Student: How can a binder cover a greasy, methionine-rich stretch of beta sheet while also satisfying the polar residues around it? The target is a DUF1934 domain-containing protein from Bacillales, and its partner is a 71-residue minibinder.

Target: MSNSPAEQTPVKIKVKTDIRSGGSKETFELTAFGRYYKKNGSRFLQYDEENEAGTVKTIVKMAEGEALILRSGAVKMRLPFRMNKKMRGSYEMPFGTMEMLTLTKGLSQSFDDGSGTGAFDLLYEMKMQGSQAGTYHLAITFEEEEK

Starting binder: MERLLRILAIYIEKVKNSSSKELRELANKVIEYKKIGEYLIKHGDYDYAFAILRVGIQEYKETIKEWKRSN

Co-folded model of the target and the binder:
């Protein structure tokens, strides 16, 4: 899980999360600037977020049939995904760890390394603390920044 | 998200001093979900916060519905 400066491409990243829970739908959007790189057959996006609690570093691993979201710094979270498999993740807090469970129902990806662009989509069911927390559609796009 | 937090606060007040042990236990569960949601909001995890706060709302509604049917 090493970042090589020689292989990293600066990218503008757009993350959209649609959540459906109990008949309600909410959409959350984020634009970030970070790095894109390939390693050992997987593709990675890395970006930082600033909030009141500090800096959070996010790494998104994208591979065929699987994905992993890692967040560290002011937050410590691990959320794995595998097509049609229940995967256990966690979100650590000072007063306890929230258990998260994903069941991925859809995963699609499209990358154009020539232009430095890509799209990545996950459709998954989420449980939090053992309870159904809704259906998530995570859509990530990125494009190479001009220098 | 302020709206979801306000709804849960109201739910907690409605049941925290209930004579029913089941409703007092519901209050404790909703308090926990609200606390998790507040932490997530503070750390910018709004999508996860929305989800756990909705879980709290759904569990309150389902429990109240079942309680009323039995009482």

Tutor: Every structure and binding effect here is computed rather than measured, and may be mistaken. Each candidate is made from the best design so far, the baseline, and compared with it.

Student: Rank D45I+A51W against the starting baseline: which binds more strongly?

Tutor: The baseline, by a large predicted margin. Its Asp45 forms a salt bridge with target Arg71 and a hydrogen bond with target Tyr91, while its Ala51 rests against the target's Met128 and Tyr136. Isoleucine cannot make those polar bonds, and tryptophan may be too bulky. The candidate cannot be placed reliably, however, so neither explanation is established.

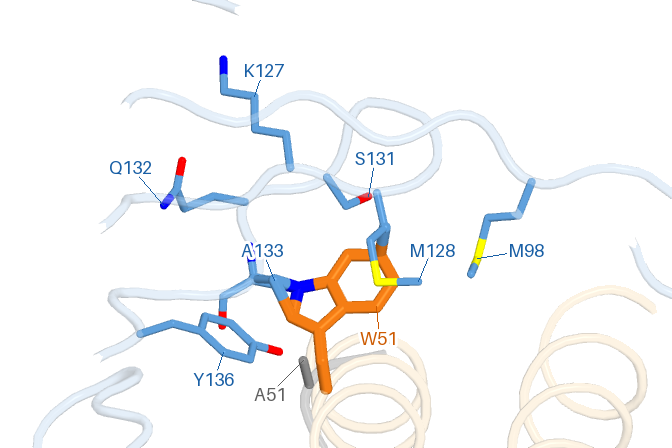
A51W is shown with the old side chain in gray, the new one in orange, and target residues including Met128, Ala133 and Tyr136 in blue. The close-ups each come from a single predicted structure, whose polar contacts are dashed; a bond that most other predictions lack is treated as absent in the text.

Student: Compare H43T+D45Y with the baseline: which binds more tightly?

Tutor: The baseline is predicted to. Binder Thr43 keeps histidine's backbone hydrogen bond to target Asn51 and adds a bond to target Tyr91. Binder Tyr45 lies against the target's Arg71, Val75 and Met77, but gives up aspartate's salt bridge and hydrogen bond. The new packing may not repay those losses, though either substitution could be responsible.

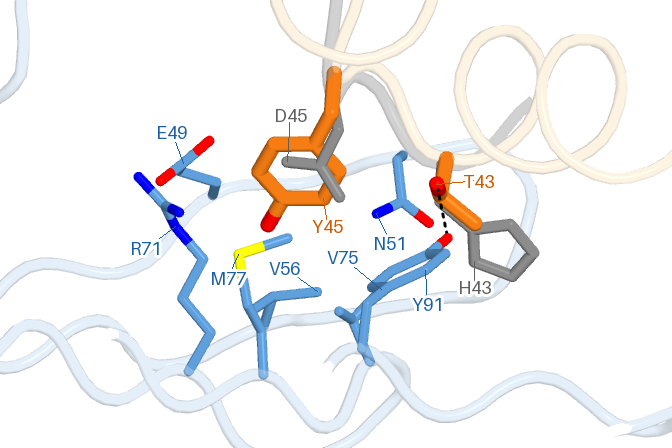
H43T+D45Y is shown with target Asn51, Arg71, Val75 and Tyr91.

Student: Describe how Y39W binds compared with the baseline.

Tutor: It is expected to bind about as well, and is not kept. Like the binder's Tyr39, tryptophan covers the target's Met93, Pro94 and Phe95, although contact with target Tyr91 goes. Either ring seems to suit this nonpolar patch.

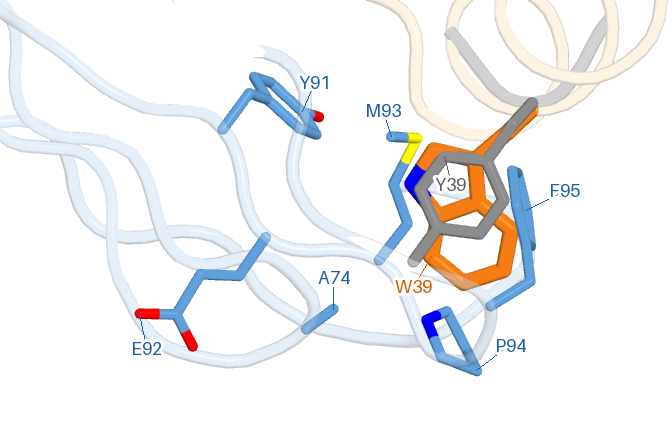
Y39W is shown beside target Tyr91, Met93, Pro94 and Phe95.

Student: Where does I36L+Y39W rank?

Tutor: Below the baseline in predicted strength. Binder Ile36 touches the target's Met93 and Gln129, whereas leucine touches its Met93, Phe95 and Met98. Since Y39W alone is neutral, the cost probably comes from leucine's different branching, alone or combined with the larger ring.

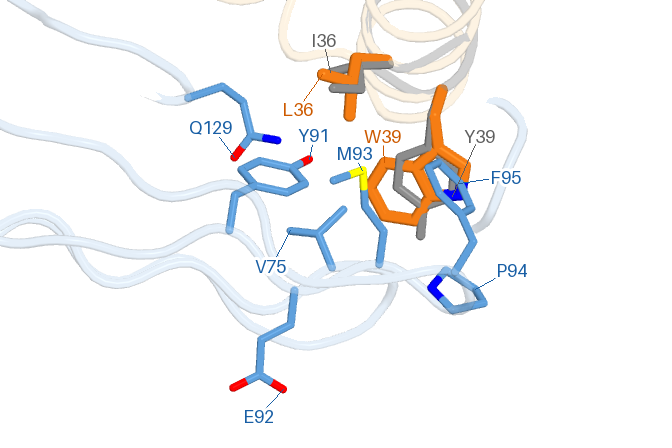
I36L+Y39W is shown with target Met93, Phe95 and Gln129.

Student: Which binds more tightly, M1F or the baseline?

Tutor: The baseline, and the computed gap is large. Binder Met1 lies against target Phe28, but phenylalanine finds no lasting contact. Binder Ala51 and Arg54 also lose contacts, with target Tyr136 and Gly22 respectively. A flexible chain may settle here more easily than a rigid ring.

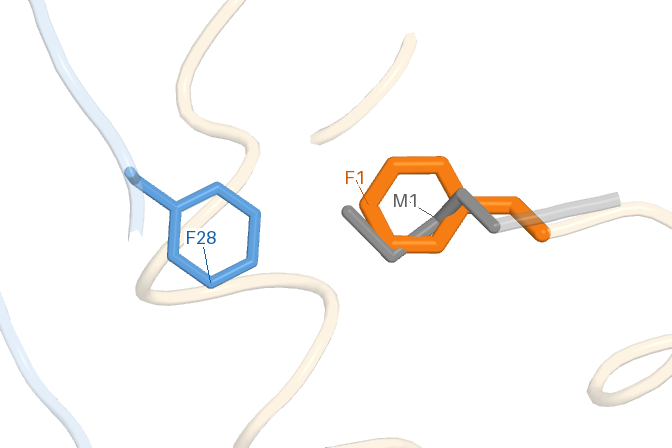
M1F is shown with target Phe28.

Student: How does Y39F+D47T bind?

Tutor: Much as the baseline does, in the prediction, so it is set aside. Binder Phe39 keeps all of tyrosine's partners, suggesting that the hydroxyl is dispensable. Binder Thr47 still meets the target's Thr17 and Phe28, though the backbone hydrogen bond to target Tyr136 disappears.

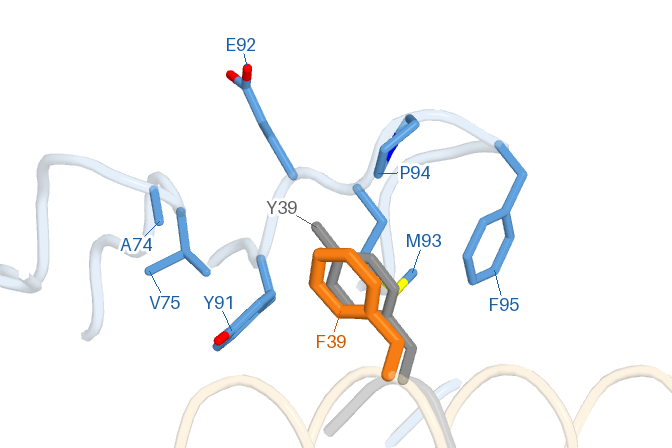
Y39F is shown with target Val75, Tyr91, Met93 and Phe95.

Student: Rank I36S against the baseline.

Tutor: The baseline is predicted to bind more strongly. Serine still touches target Met93 but loses isoleucine's contact with target Gln129. A small polar side chain probably covers this largely nonpolar spot less well.

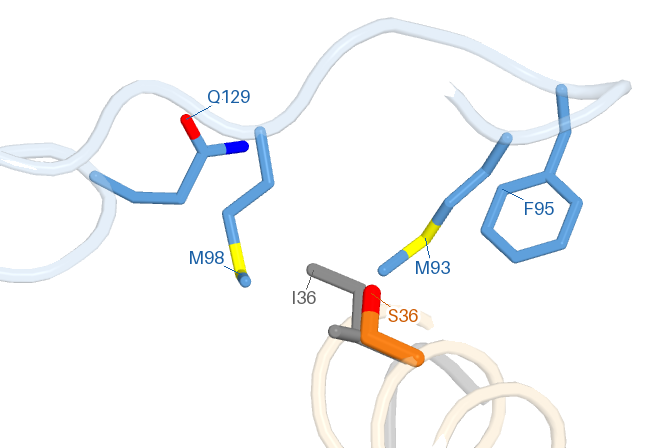
I36S is shown among target Met93, Phe95, Met98 and Gln129.

Student: Compare M1Y with the baseline: which is tighter?

Tutor: The baseline, by a wide modelled margin. Tyrosine loses methionine's hold on target Phe28, and binder Phe50, Ala51 and Arg54 each lose a contact too. This resembles M1F, again suggesting that a ring fits poorly here.

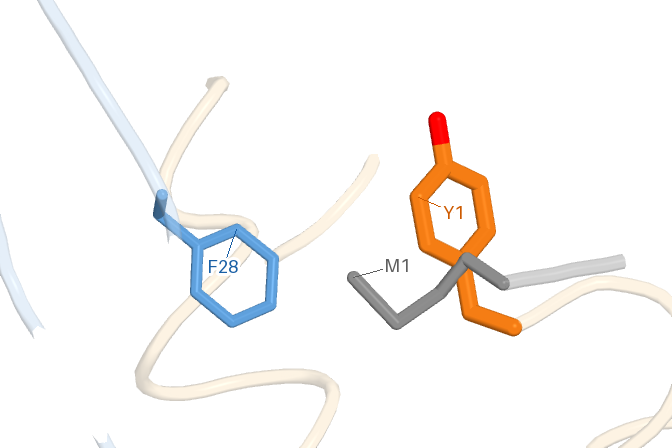
M1Y is shown with target Phe28.

Student: Describe the binding of K35E+R54Q.

Tutor: It is predicted to be far weaker, with the binder sitting differently. In the baseline, Lys35 lies on target Phe95, and Arg54 hydrogen bonds to the target's Ser24 and Gly22 backbone. Binder Glu35 now only grazes target Lys39 and Asn40, and binder Gln54 has no stable partner. Shorter reach or altered charge could matter at either position.

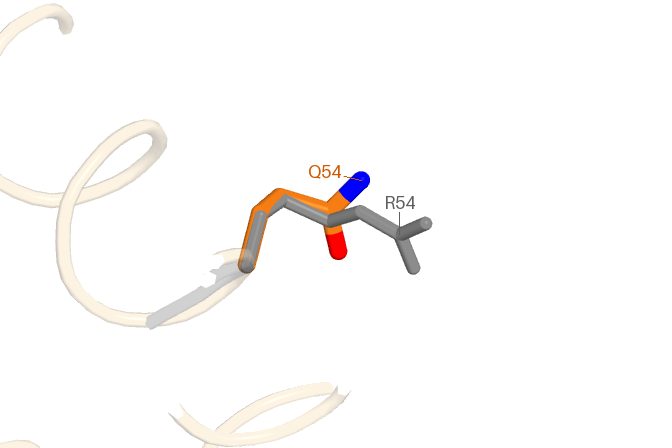
R54Q is shown with the old binder laid onto the new pose and no target residue close enough to draw.

Student: Which ranks higher, Y33R+Y48L or the baseline?

Tutor: The candidate is predicted to be stronger and becomes the baseline. Binder Tyr33 hardly reaches the target, whereas arginine lies along target Gln129 and hydrogen bonds to its backbone. Binder Tyr48 contacts a broad patch including target Met77, Met100, Met126 and Met128; leucine settles against the target's Tyr91 and Met128. Binder Ile52 also gains target Met98. The new bond, an easier fit for leucine, or both may explain the gain.

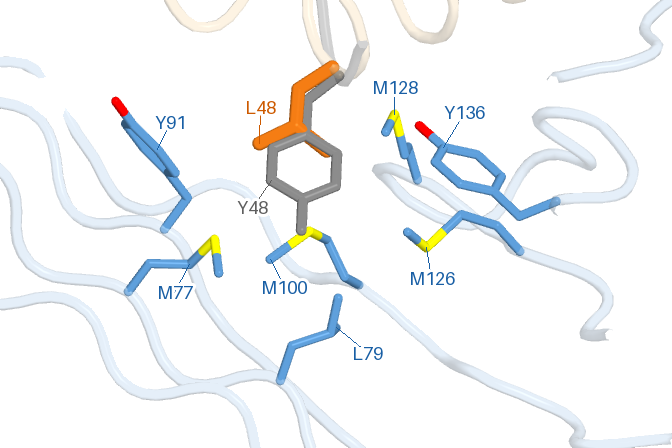
Y48L is shown with target Met77, Tyr91, Met100, Met126 and Met128.

Student: Compare I36V+A51E with this baseline.

Tutor: The baseline is expected to bind far more tightly. Binder Val36 keeps target Met93 but loses target Gln129. Binder Glu51 gives up alanine's contact with target Met128 and sits against the target's Ile19, Ala133 and Tyr136. Burying a carboxylate among those residues is probably costly, though valine may contribute.

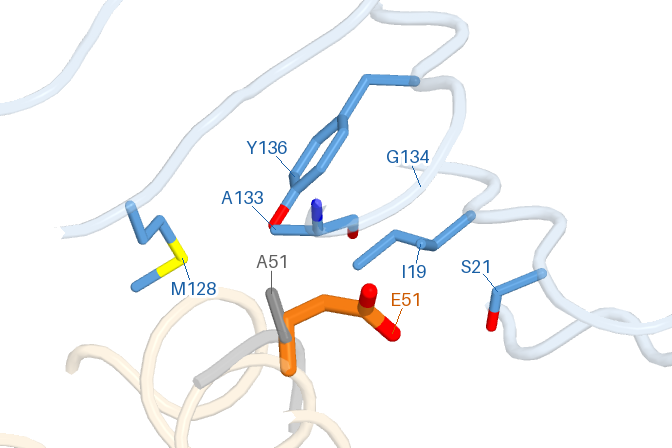
A51E is shown with target Ile19, Met128, Ala133 and Tyr136.

Student: How does A51G bind by comparison?

Tutor: More tightly, by prediction, so it joins the baseline. Glycine only brushes the target's Met128, Ala133 and Tyr136, making less contact than alanine. Elsewhere, binder Met1, Leu40 and Leu48 gain contacts with target Phe28, Met98 and Met100, respectively. Removing the methyl group may let the helix seat better, outweighing glycine's usual cost to helix stability.

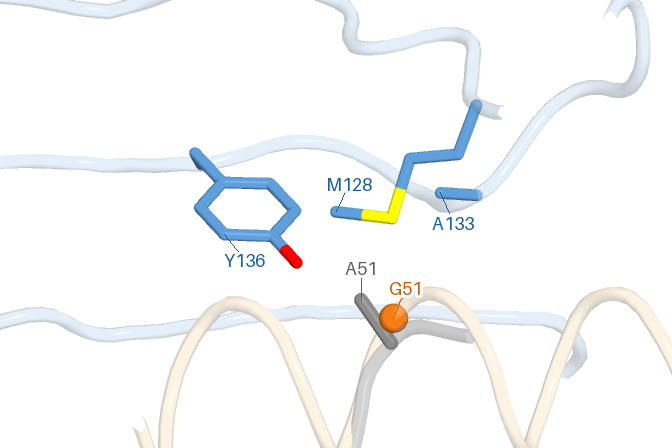
A51G is shown facing target Met128, Ala133 and Tyr136.

Student: Rank K42R+H43Y against the baseline: which is stronger?

Tutor: Neither; their predicted binding looks equivalent, and the baseline stays. Binder Arg42 remains marginal, as lysine is. Binder Tyr43 keeps histidine's packing with target Ala53 and Val75, adds target Ala74, and trades a backbone hydrogen bond with target Asn51 for one with target Arg71, apparently an even exchange.

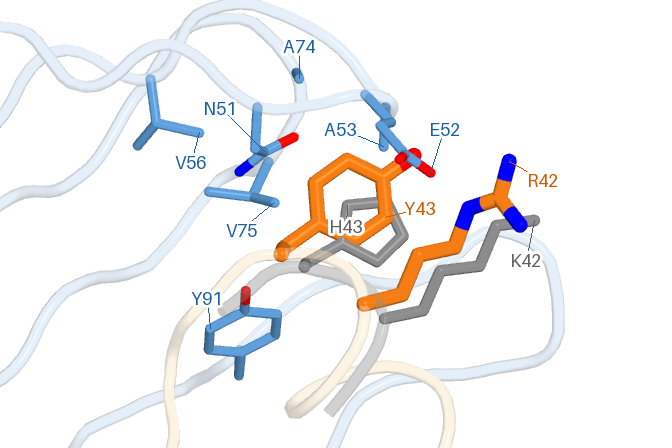
K42R+H43Y is shown with target Asn51, Ala53, Ala74 and Val75.

Student: Which is tighter, E32S or the baseline?

Tutor: They are computed to be about equal, so binder Glu32 stays. Serine loses its hydrogen bond to target Gln129. That bond may be worth little because water can satisfy both partners.

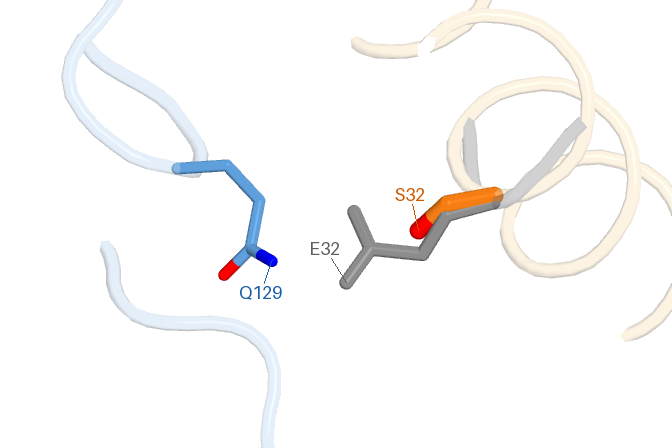
E32S is shown with target Gln129.

Student: Describe how R33L+D45G binds.

Tutor: About like the baseline in the prediction, and it is not adopted. Binder Leu33 still touches target Gln129 but lacks arginine's hydrogen bond, and binder Gly45 loses aspartate's bonds to target Arg71 and Tyr91. The contacts don't explain why this costs so little. It does suggest that the lost salt bridge alone may not account for the earlier results with bulkier residues at position 45.

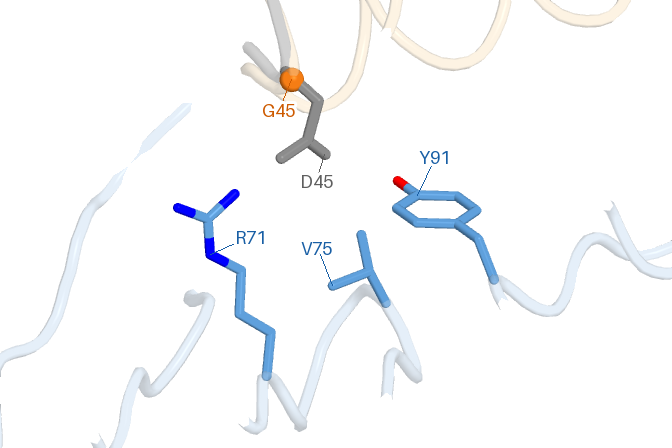
D45G is shown with target Arg71, Val75 and Tyr91.

Student: Where does M1W+I52T rank?

Tutor: Far below the baseline in predicted strength. Tryptophan, like the other rings at binder position 1, loses target Phe28. Binder Ile52 nestles against the target's Met98, Met128 and Gln129, while the smaller, polar threonine merely skims the two methionines. Both changes plausibly hurt, but I52T is not seen alone.

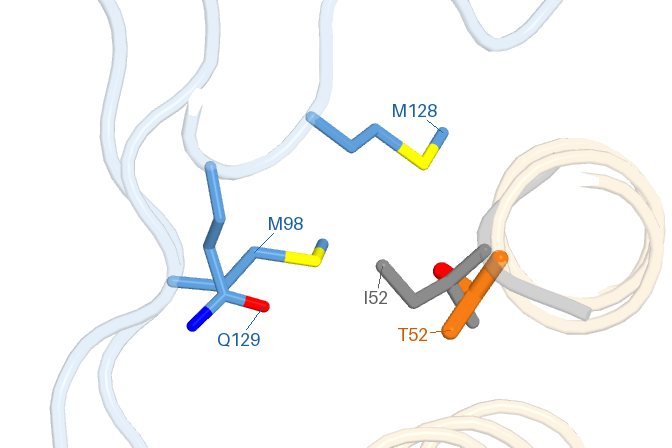
I52T is shown with target Met98, Met128 and Gln129.

Student: Compare L40F+E59D with the baseline: which binds more tightly?

Tutor: The baseline is predicted to. Binder Phe40 keeps leucine's partners, target Tyr91 and Met98, while the shorter Asp59 loses glutamate's hydrogen bond to target Ser131. Binder Glu32 and Arg33 also lose their bonds to target Gln129. Added bulk, reduced reach or both could be the cause.

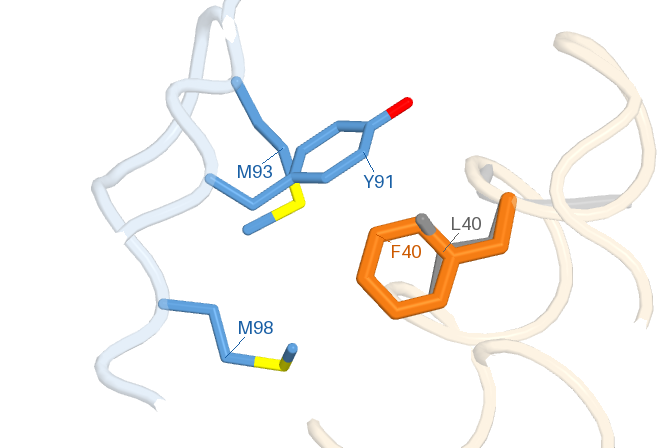
L40F is shown with target Tyr91, Met93 and Met98.

Student: Which design comes out best overall?

Tutor: The one carrying Y33R+Y48L+A51G. It is predicted to bind far better than the start, and its interface is modelled with confidence.

Final binder: MERLLRILAIYIEKVKNSSSKELRELANKVIERKKIGEYLIKHGDYDLAFGILRVGIQEYKETIKEWKRSN

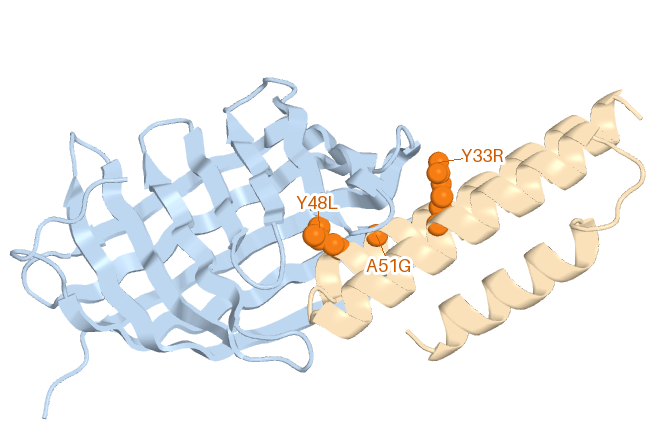
The final complex is shown with the target in pale blue, the binder in pale orange and the substitutions Y33R+Y48L+A51G as orange spheres.

Student: What does this target want from a binder?

Tutor: The predictions favor a closely fitted nonpolar core, with binder Ile36, Leu40, Leu48 and Ile52 over the target's Tyr91 and methionines, and tiny glycine at binder position 51. Any of three aromatic rings serves at binder position 39, against target Met93, Pro94 and Phe95. Binder Met1, Tyr46 and Phe50 cover target Phe28.

Around that core, the favored design uses long polar side chains: binder Arg33, Arg54 and Glu59 reach target Gln129, Ser21 and Ser131, respectively. Their individual worth is uncertain, and binder positions 32, 33 and 45 can lose polar bonds with little predicted effect.

On the binder, the predictions argue against rings at position 1 and serine at 36. With less certainty, because the substitutions come in pairs, they also disfavor bulk or charge at 51, bulky residues at 45, leucine at 36, threonine at 52, and the combinations K35E+R54Q and L40F+E59D.